# Designing a nanobody against a cyanobacterial helix-turn-helix protein

Our target is a helix-turn-helix protein from Cyanophyceae.

Target sequence: MGLVKLRIKEFAAREGWTLKEVSERSKVPYSTVKSYAVSPGMVMADLTALRRLARTFDVLIEDLFDVVEE

Starting nanobody, numbered sequentially along the chain: EVQLVESGGGLVQPGGSLRLSCAASGRIYRPDAMGWYRQAPGKGRELVAGIIVVINIIGYADSVKGRFTISRDNAKNTLYLQMNSLRPEDTAVYYCAFLVATPSGRPGDTYDYWGQGTLVTVSS

The predicted pose of the binder on its target:
């Protein structure tokens, strides 16, 4: 199992949204959005937060993940 | 309608093991995600282990890495959590969750199913 990175900054940039705006639109707390966006090798994220972010960006849950090989 | 029923909780001594099961009744073809959460008295619910199904990514909370193993049995629609080397801080009500795509076809649009919970108490 490799490390995973969440593509939060990538999708926010695509929409022209700040991380605060991502938080407001997704109803995921800002501290959580920021943590997910800046973590270089995050292995675990809350499933309901992932669902909300996926819905907000109009992408599949699996699309949020970018597998980072060591 | 889908119902999730957890089992396998109980009282165990520190260092012991338990295996939790989460049986899904009803028809589930392929959930988008599945996981185990726990909630200790007076604390918020936290994710313990999760599976992102299509890409088969499995993740664990730092506090349980190396001690807990999440697994599934598609044929039985059952999710498991093997808990080894249990500690008093693992005491909590454990809940399973399945995120299942709705008929809408919209990405990220899921029904969120939760079990009623099973109590795990780790105490000497």
């Amino acid at each position: 199992m490799g490390l995973v990175k969440l593509r939060i900054k990538e999708f926010a940039a695509r929409e022209g949204w700040t991380l605060k705006e991502v938080s407001e639109r997704s109803k995921v707390p800002y501290s959580t959005v920021k943590s997910y966006a800046v973590s270089p090798g995050m292995v675990m994220a809350d499933l309901t937060a992932l669902r909300r972010l996926a819905r907000t960006f109009d992408v599949l849950i699996e699309d949020l993940f970018d597998v980072v090989e060591e | 309608e889908v119902q999730l029923v957890e089992s396998g909780g109980g009282l165990v001594q520190p260092g012991g093991s338990l295996r939790l099961s989460c049986a899904a009744s009803g028809r589930i073809y392929r959930p988008d995600a599945m996981g185990w959460y726990r909630q200790a008295p007076g604390k918020g619910r936290e994710l313990v282990a999760g599976i992102i199904v299509v890409i088969n990514i499995i993740g664990y909370a730092d506090s349980v890495k190396g001690r807990f193993t999440i697994s599934r049995d598609n044929a039985k629609n059952t999710l498991y959590l093997q808990m080894n080397s249990l500690r008093p801080e693992d005491t909590a009500v454990y809940y399973c969750a399945f995120l299942v795509a709705t008929p809408s076809g919209r990405p990220g649009d899921t029904y969120d199913y939760w079990g009623q919970g099973t109590l795990v108490t780790v105490s000497s």

Every structure here, and every verdict on binding, is computed rather than measured.

## 1. I52L and R106V

In our computational screen, I52L with R106V is predicted to weaken binding sharply against the starting design, our reference. In CDR2, I52 rests on the target's I61, E62 and F65, while R106 in CDR3 lies against the target's R55, positive beside positive. Removing that repulsion sounds helpful, but the variant cannot be placed reliably, and we can't tell which mutation is responsible.

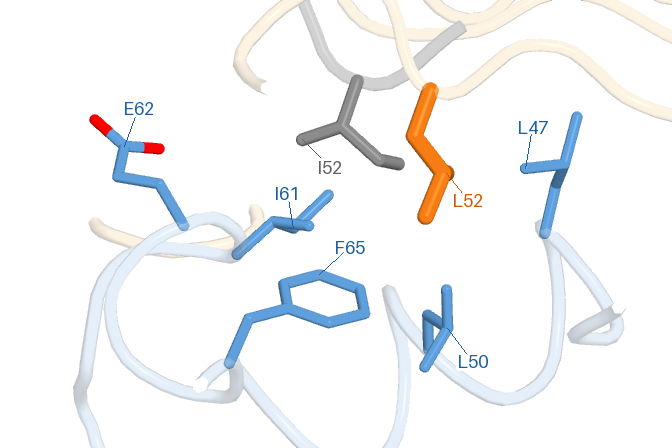
I52L near target I61, E62 and F65, with the old side chain gray, the new one orange and target residues blue. Dashes in these pictures mark polar contacts in a single prediction; a bond that most other predictions lack is treated as absent in the text.

## 2. D32N

The D32N variant is expected to bind less strongly than the reference. This CDR1 residue only grazes the target's I61, with or without its charge. Elsewhere, the binder's G108 gains a backbone hydrogen bond to target V59, and the binder's L47 loses touch with the target's own L47. These shifts offer no clear explanation.

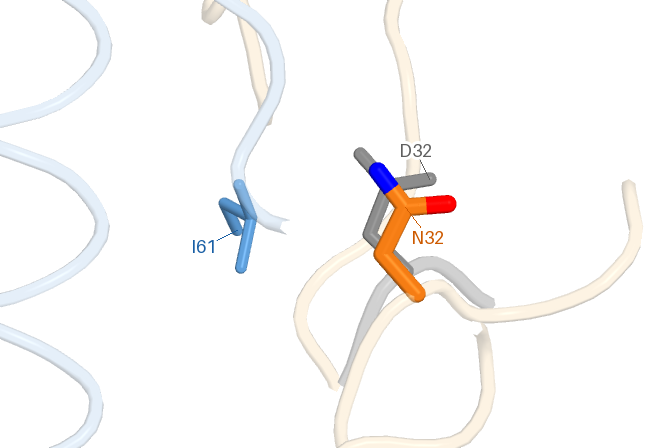
D32N beside target I61.

## 3. P107A

So, P107A versus the reference: the variant is predicted to bind more weakly. This CDR3 proline lies along the target's D58, V59 and L60 loop, and its backbone hydrogen-bonds to target R55. With alanine, no dependable binding arrangement emerges. Proline restricts the backbone, so it may be shaping CDR3 as well as supplying contact surface.

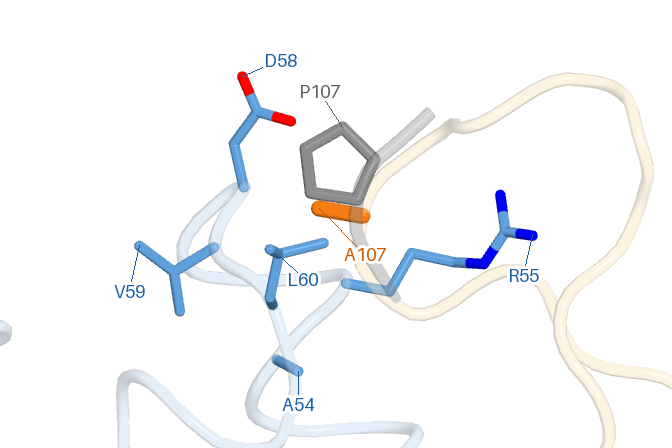
P107A with target R55, D58, V59 and L60.

## 4. G35L and P107I

Our screen predicts that G35L with P107I weakens binding greatly. G35, in CDR1, just brushes the target's L47, and P107 is the proline we have just met. Again the model is unsure where the binder sits. Leucine may crowd a spot suited to glycine, and isoleucine lacks proline's ring, but we can't separate those effects.

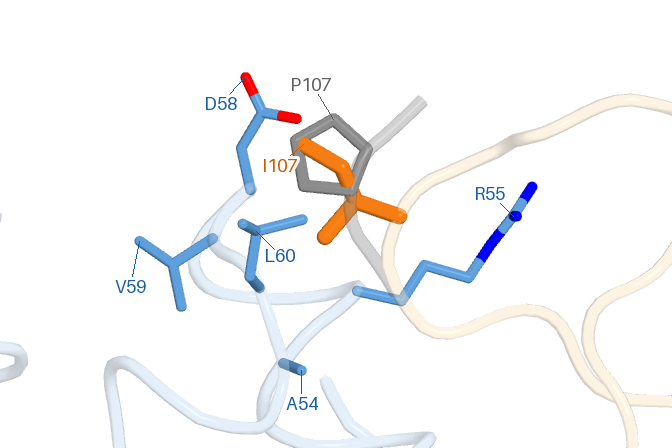
P107I with target R55, D58, V59 and L60.

## 5. G50L

The G50L variant is expected to bind about as strongly as the reference. In CDR2, leucine makes real contact with the target's M44, which glycine hardly reaches. The binder's Y37 also settles against target L47, and G108 hydrogen-bonds to target V59. But the binder's A33 and L47 leave target L47, and its T110 leaves target R51. Gains and losses seem to cancel, and we keep glycine.

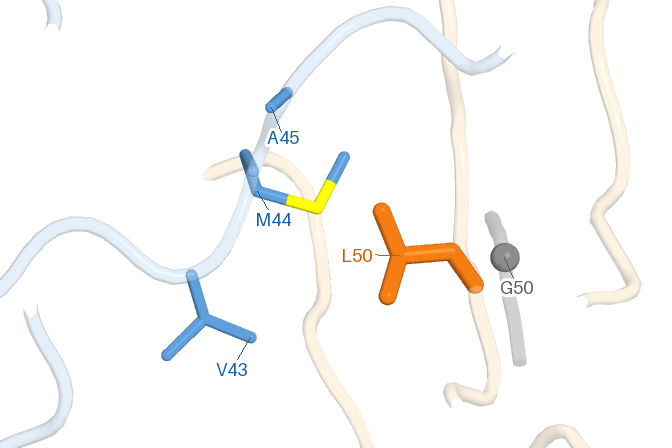
G50L beside target V43, M44 and A45.

## 6. D112L

Now D112L versus the reference: the variant is predicted to bind more tightly. Notice what we give up. This CDR3 aspartate forms a salt bridge with the target's R51, whereas leucine lies against L47 and T48 on the same target helix. Exposed salt bridges compete with water, so covering nonpolar surface may be worth more here.

The surroundings adjust too. The binder's D32 and L99 reach target I61, and T110's backbone hydrogen-bonds to target R51, though the binder's L47, I52 and I57 lose some contact. We carry D112L forward in a new reference.

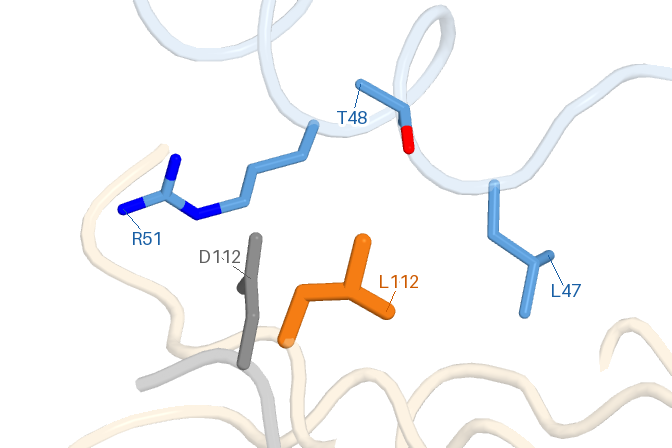
D112L with target L47, T48 and R51.

## 7. T110L and Y111N

In our computational screen, T110L with Y111N, both in CDR3, is predicted to strengthen binding. L110 keeps threonine's backbone hydrogen bond to the target's R51 and adds side-chain contact with target R51 and I61. The binder's V54 also reaches that I61. Position 111 only skims target R51, before and after. Leucine against isoleucine and arginine's hydrocarbon stem is an appealing explanation, but neither mutation is tested alone. Both join the reference.

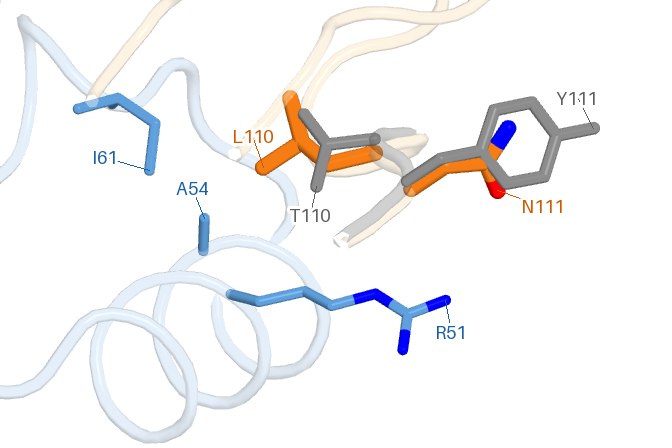
T110L and Y111N with target R51, A54 and I61.

## 8. D32N and I57T

The variant with D32N and I57T is expected to bind more strongly. In this reference, the binder's D32 lies against target I61 and close to the negative charge of target E62. Asparagine keeps the contact without the repulsion. In CDR2, the smaller, more polar T57 touches target V4 just as isoleucine does.

Remember that D32N alone is unfavorable in design 2, where it sits at the fringe of the interface. Its setting may now make the charge matter, or I57T may supply the gain. We carry both into the reference.

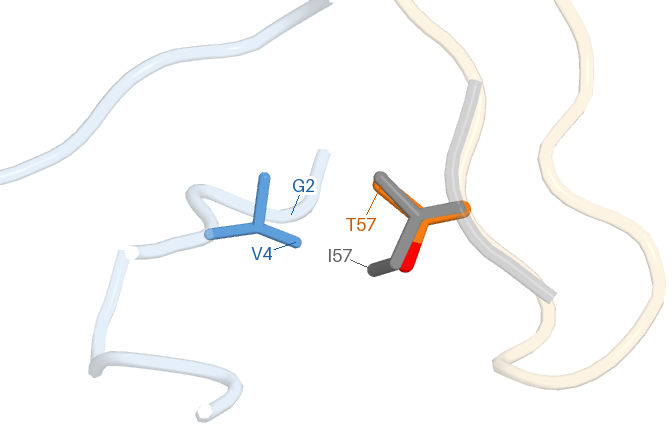
I57T beside target G2 and V4.

## 9. I55F and N111Y

So, I55F with N111Y versus the reference: the variant is predicted to bind far more weakly. In CDR2, I55 nestles against the target's V4, E62, F65 and V67. Phenylalanine keeps these except V4, and the neighboring V54 loses target I61, suggesting that the ring displaces the loop. Tyrosine at 111 has no consistent contact, where asparagine grazes target R51. Either mutation could contribute.

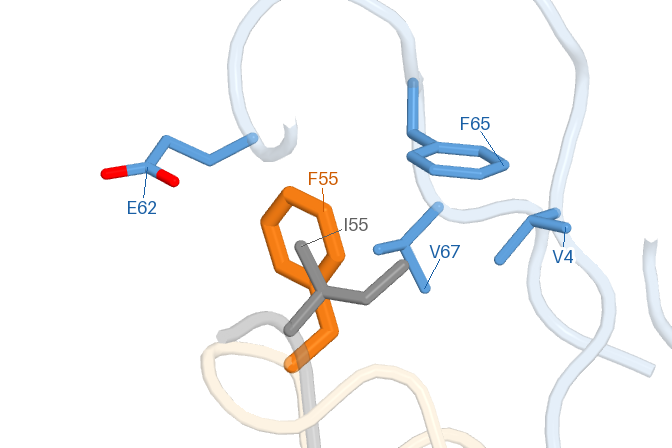
I55F with target V4, E62, F65 and V67.

## 10. I55F and N111Q

Our screen predicts that I55F with N111Q weakens binding. F55 again misses target V4, and the binder's V54 again loses target I61, consistent with a ring that fits awkwardly. Q111, like asparagine, scarcely meets target R51. The drop is smaller than in design 9, which differs only at 111, so glutamine seems to suit that position better than tyrosine. The contacts say little about why.

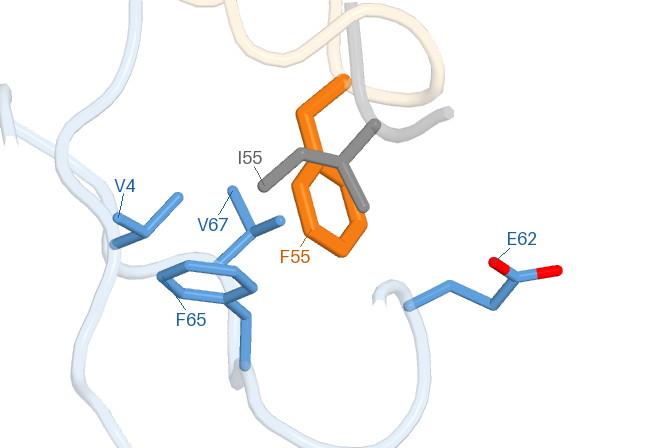
I55F with target V4, E62, F65 and V67.

## 11. G59D and L110W

The variant with G59D and L110W is predicted to bind much less strongly. In CDR2, G59 brushes the target's V43 and M44, and aspartate puts a charge against that nonpolar methionine. W110 keeps leucine's contacts and extends to target A54 and L60, while the binder's P107 reaches target D58. Yet G108 loses the backbone hydrogen bond to target V59 that it makes in this reference, and T57 leaves target V4. The bulk, the charge or both may be at fault.

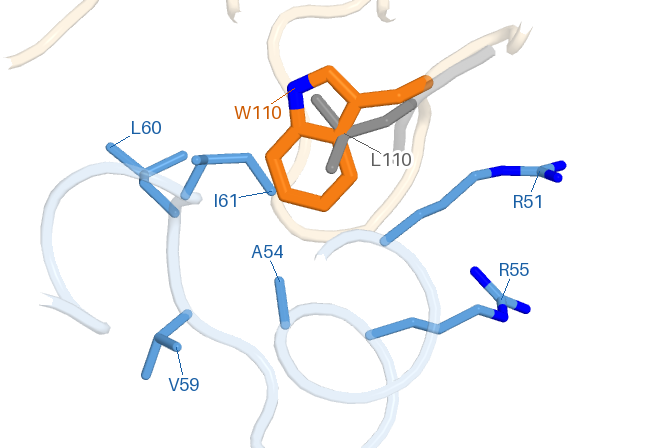
L110W with target R51, A54, L60 and I61.

## 12. L99R and L112I

Next, L99R with L112I versus the reference: the variant is expected to bind far more weakly. In CDR3, L99 lies against the target's R51 and I61, and L112 against its L47 and T48. The variant has no trustworthy placement, so we can't read new contacts. Arginine beside target R51 could be repulsive, and isoleucine branches differently from leucine, but both remain conjectures.

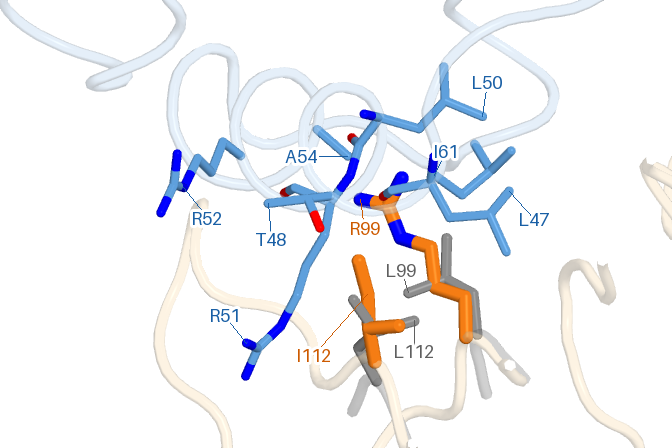
L99R and L112I, laid onto the earlier design's pose, with target L47, T48, R51 and I61.

## 13. P107W and L110Q

In our computational screen, P107W with L110Q is predicted to weaken binding greatly. Proline sits snugly against the target's V59 and L60, while tryptophan only skims them and target A54. Q110 keeps the backbone hydrogen bond to target R51 and still touches target I61, but loses leucine's packing against that arginine.

The binder's Y37 gains contact with target D46, but V54 leaves target I61, I55 leaves target E62, and G108 loses its bond to target V59. Together, the mutations seem to loosen both CDR2 and CDR3.

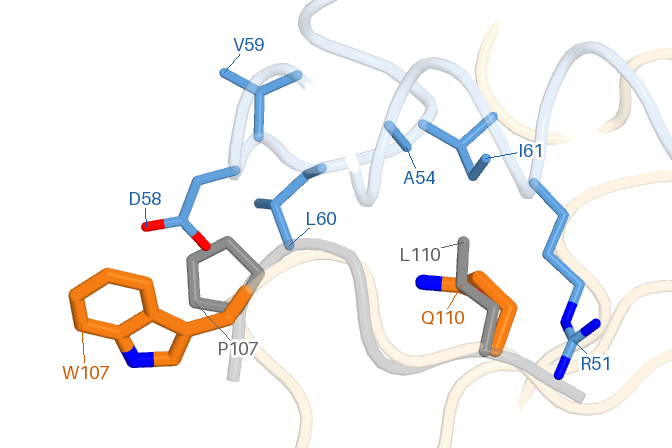
P107W and L110Q with target R51, V59, L60 and I61.

## 14. L99Y and L110Y

The variant with L99Y and L110Y is expected to bind much less strongly. Both CDR3 leucines press against the target's R51 and I61, and with tyrosines the model finds no convincing arrangement. Large rings with polar tips may overfill that shared space, though we can't single out either one.

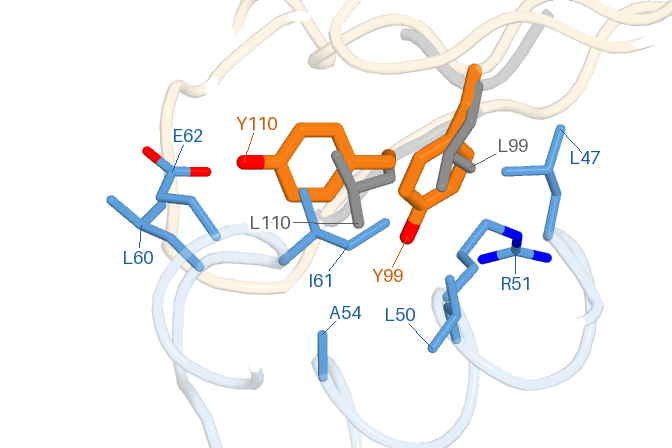
L99Y and L110Y with target L47, R51, A54 and I61.

## 15. I55V

So, I55V versus the reference: they are predicted to bind about the same. Valine stays against the target's E62 and F65 but no longer reaches its V4 or V67. Those outer contacts seem dispensable, so losing V4 is unlikely to explain the phenylalanine results by itself. We keep isoleucine.

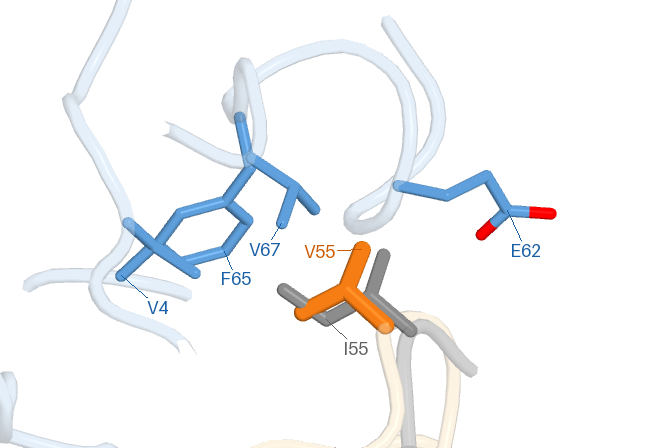
I55V with target V4, E62, F65 and V67.

## 16. N111D

Our screen predicts that N111D leaves binding essentially unchanged. You might expect a salt bridge to the target's R51, but aspartate only grazes it, as asparagine does. Elsewhere, the binder's R30 gains a salt bridge to target E62, while T57 loses target V4. We see no net benefit and keep asparagine.

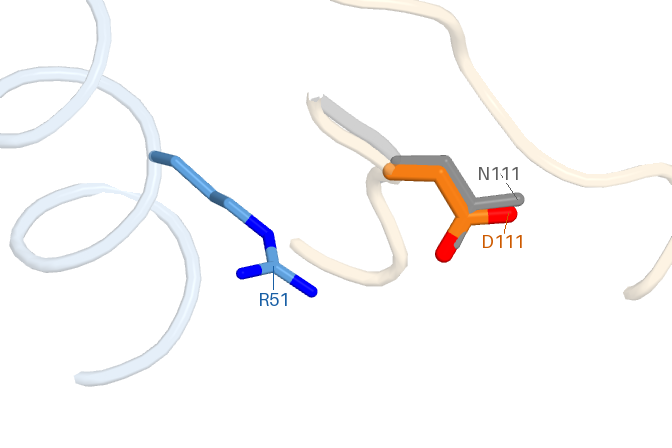
N111D beside target R51.

## What this target wants

The best overall is design 8, carrying D32N, I57T, T110L, Y111N and D112L. It is predicted to bind far more strongly than the start, with a confidently modelled interface.

Final sequence: EVQLVESGGGLVQPGGSLRLSCAASGRIYRPNAMGWYRQAPGKGRELVAGIIVVINTIGYADSVKGRFTISRDNAKNTLYLQMNSLRPEDTAVYYCAFLVATPSGRPGDLNLYWGQGTLVTVSS

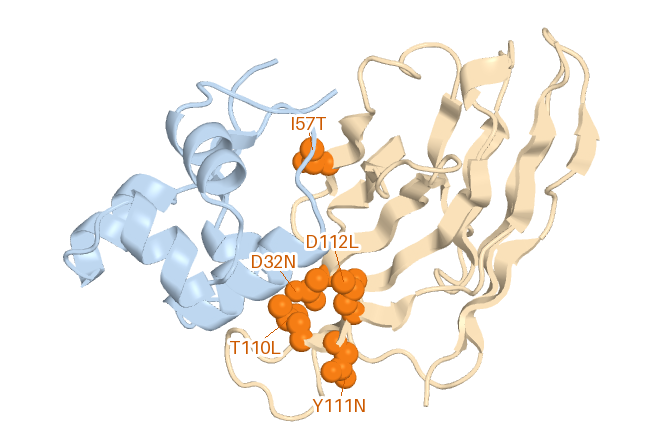
The final complex, with the target pale blue, the binder pale orange and side chains that differ from the start as orange spheres.

The predictions favor medium-sized nonpolar side chains against the target's helices: binder L99 and L110 on target R51 and I61, and binder L112 on target L47 and T48. That last leucine is the only gain isolated to one mutation. They also favor proline at binder 107, beside target V59 and L60, with the backbones of G108 and L110 hydrogen-bonding to target V59 and R51, respectively.

In CDR2, they favor isoleucine or valine at 55 against target E62 and F65, flanked by the binder's I52, V54 and T57. The binder's framework Y37, never varied, hydrogen-bonds to target D46 and the backbone of target L47. Small polar residues suit binder 111, while N32 is favored only alongside other mutations.

Finally, the predictions discourage replacing the binder's P107. With the caution that these come from paired mutations, they also discourage aromatic rings at binder 55, 99, 110 and 111, arginine at 99, aspartate at 59 and glutamine at 110. A close fit appears to matter more here than added bulk or charge.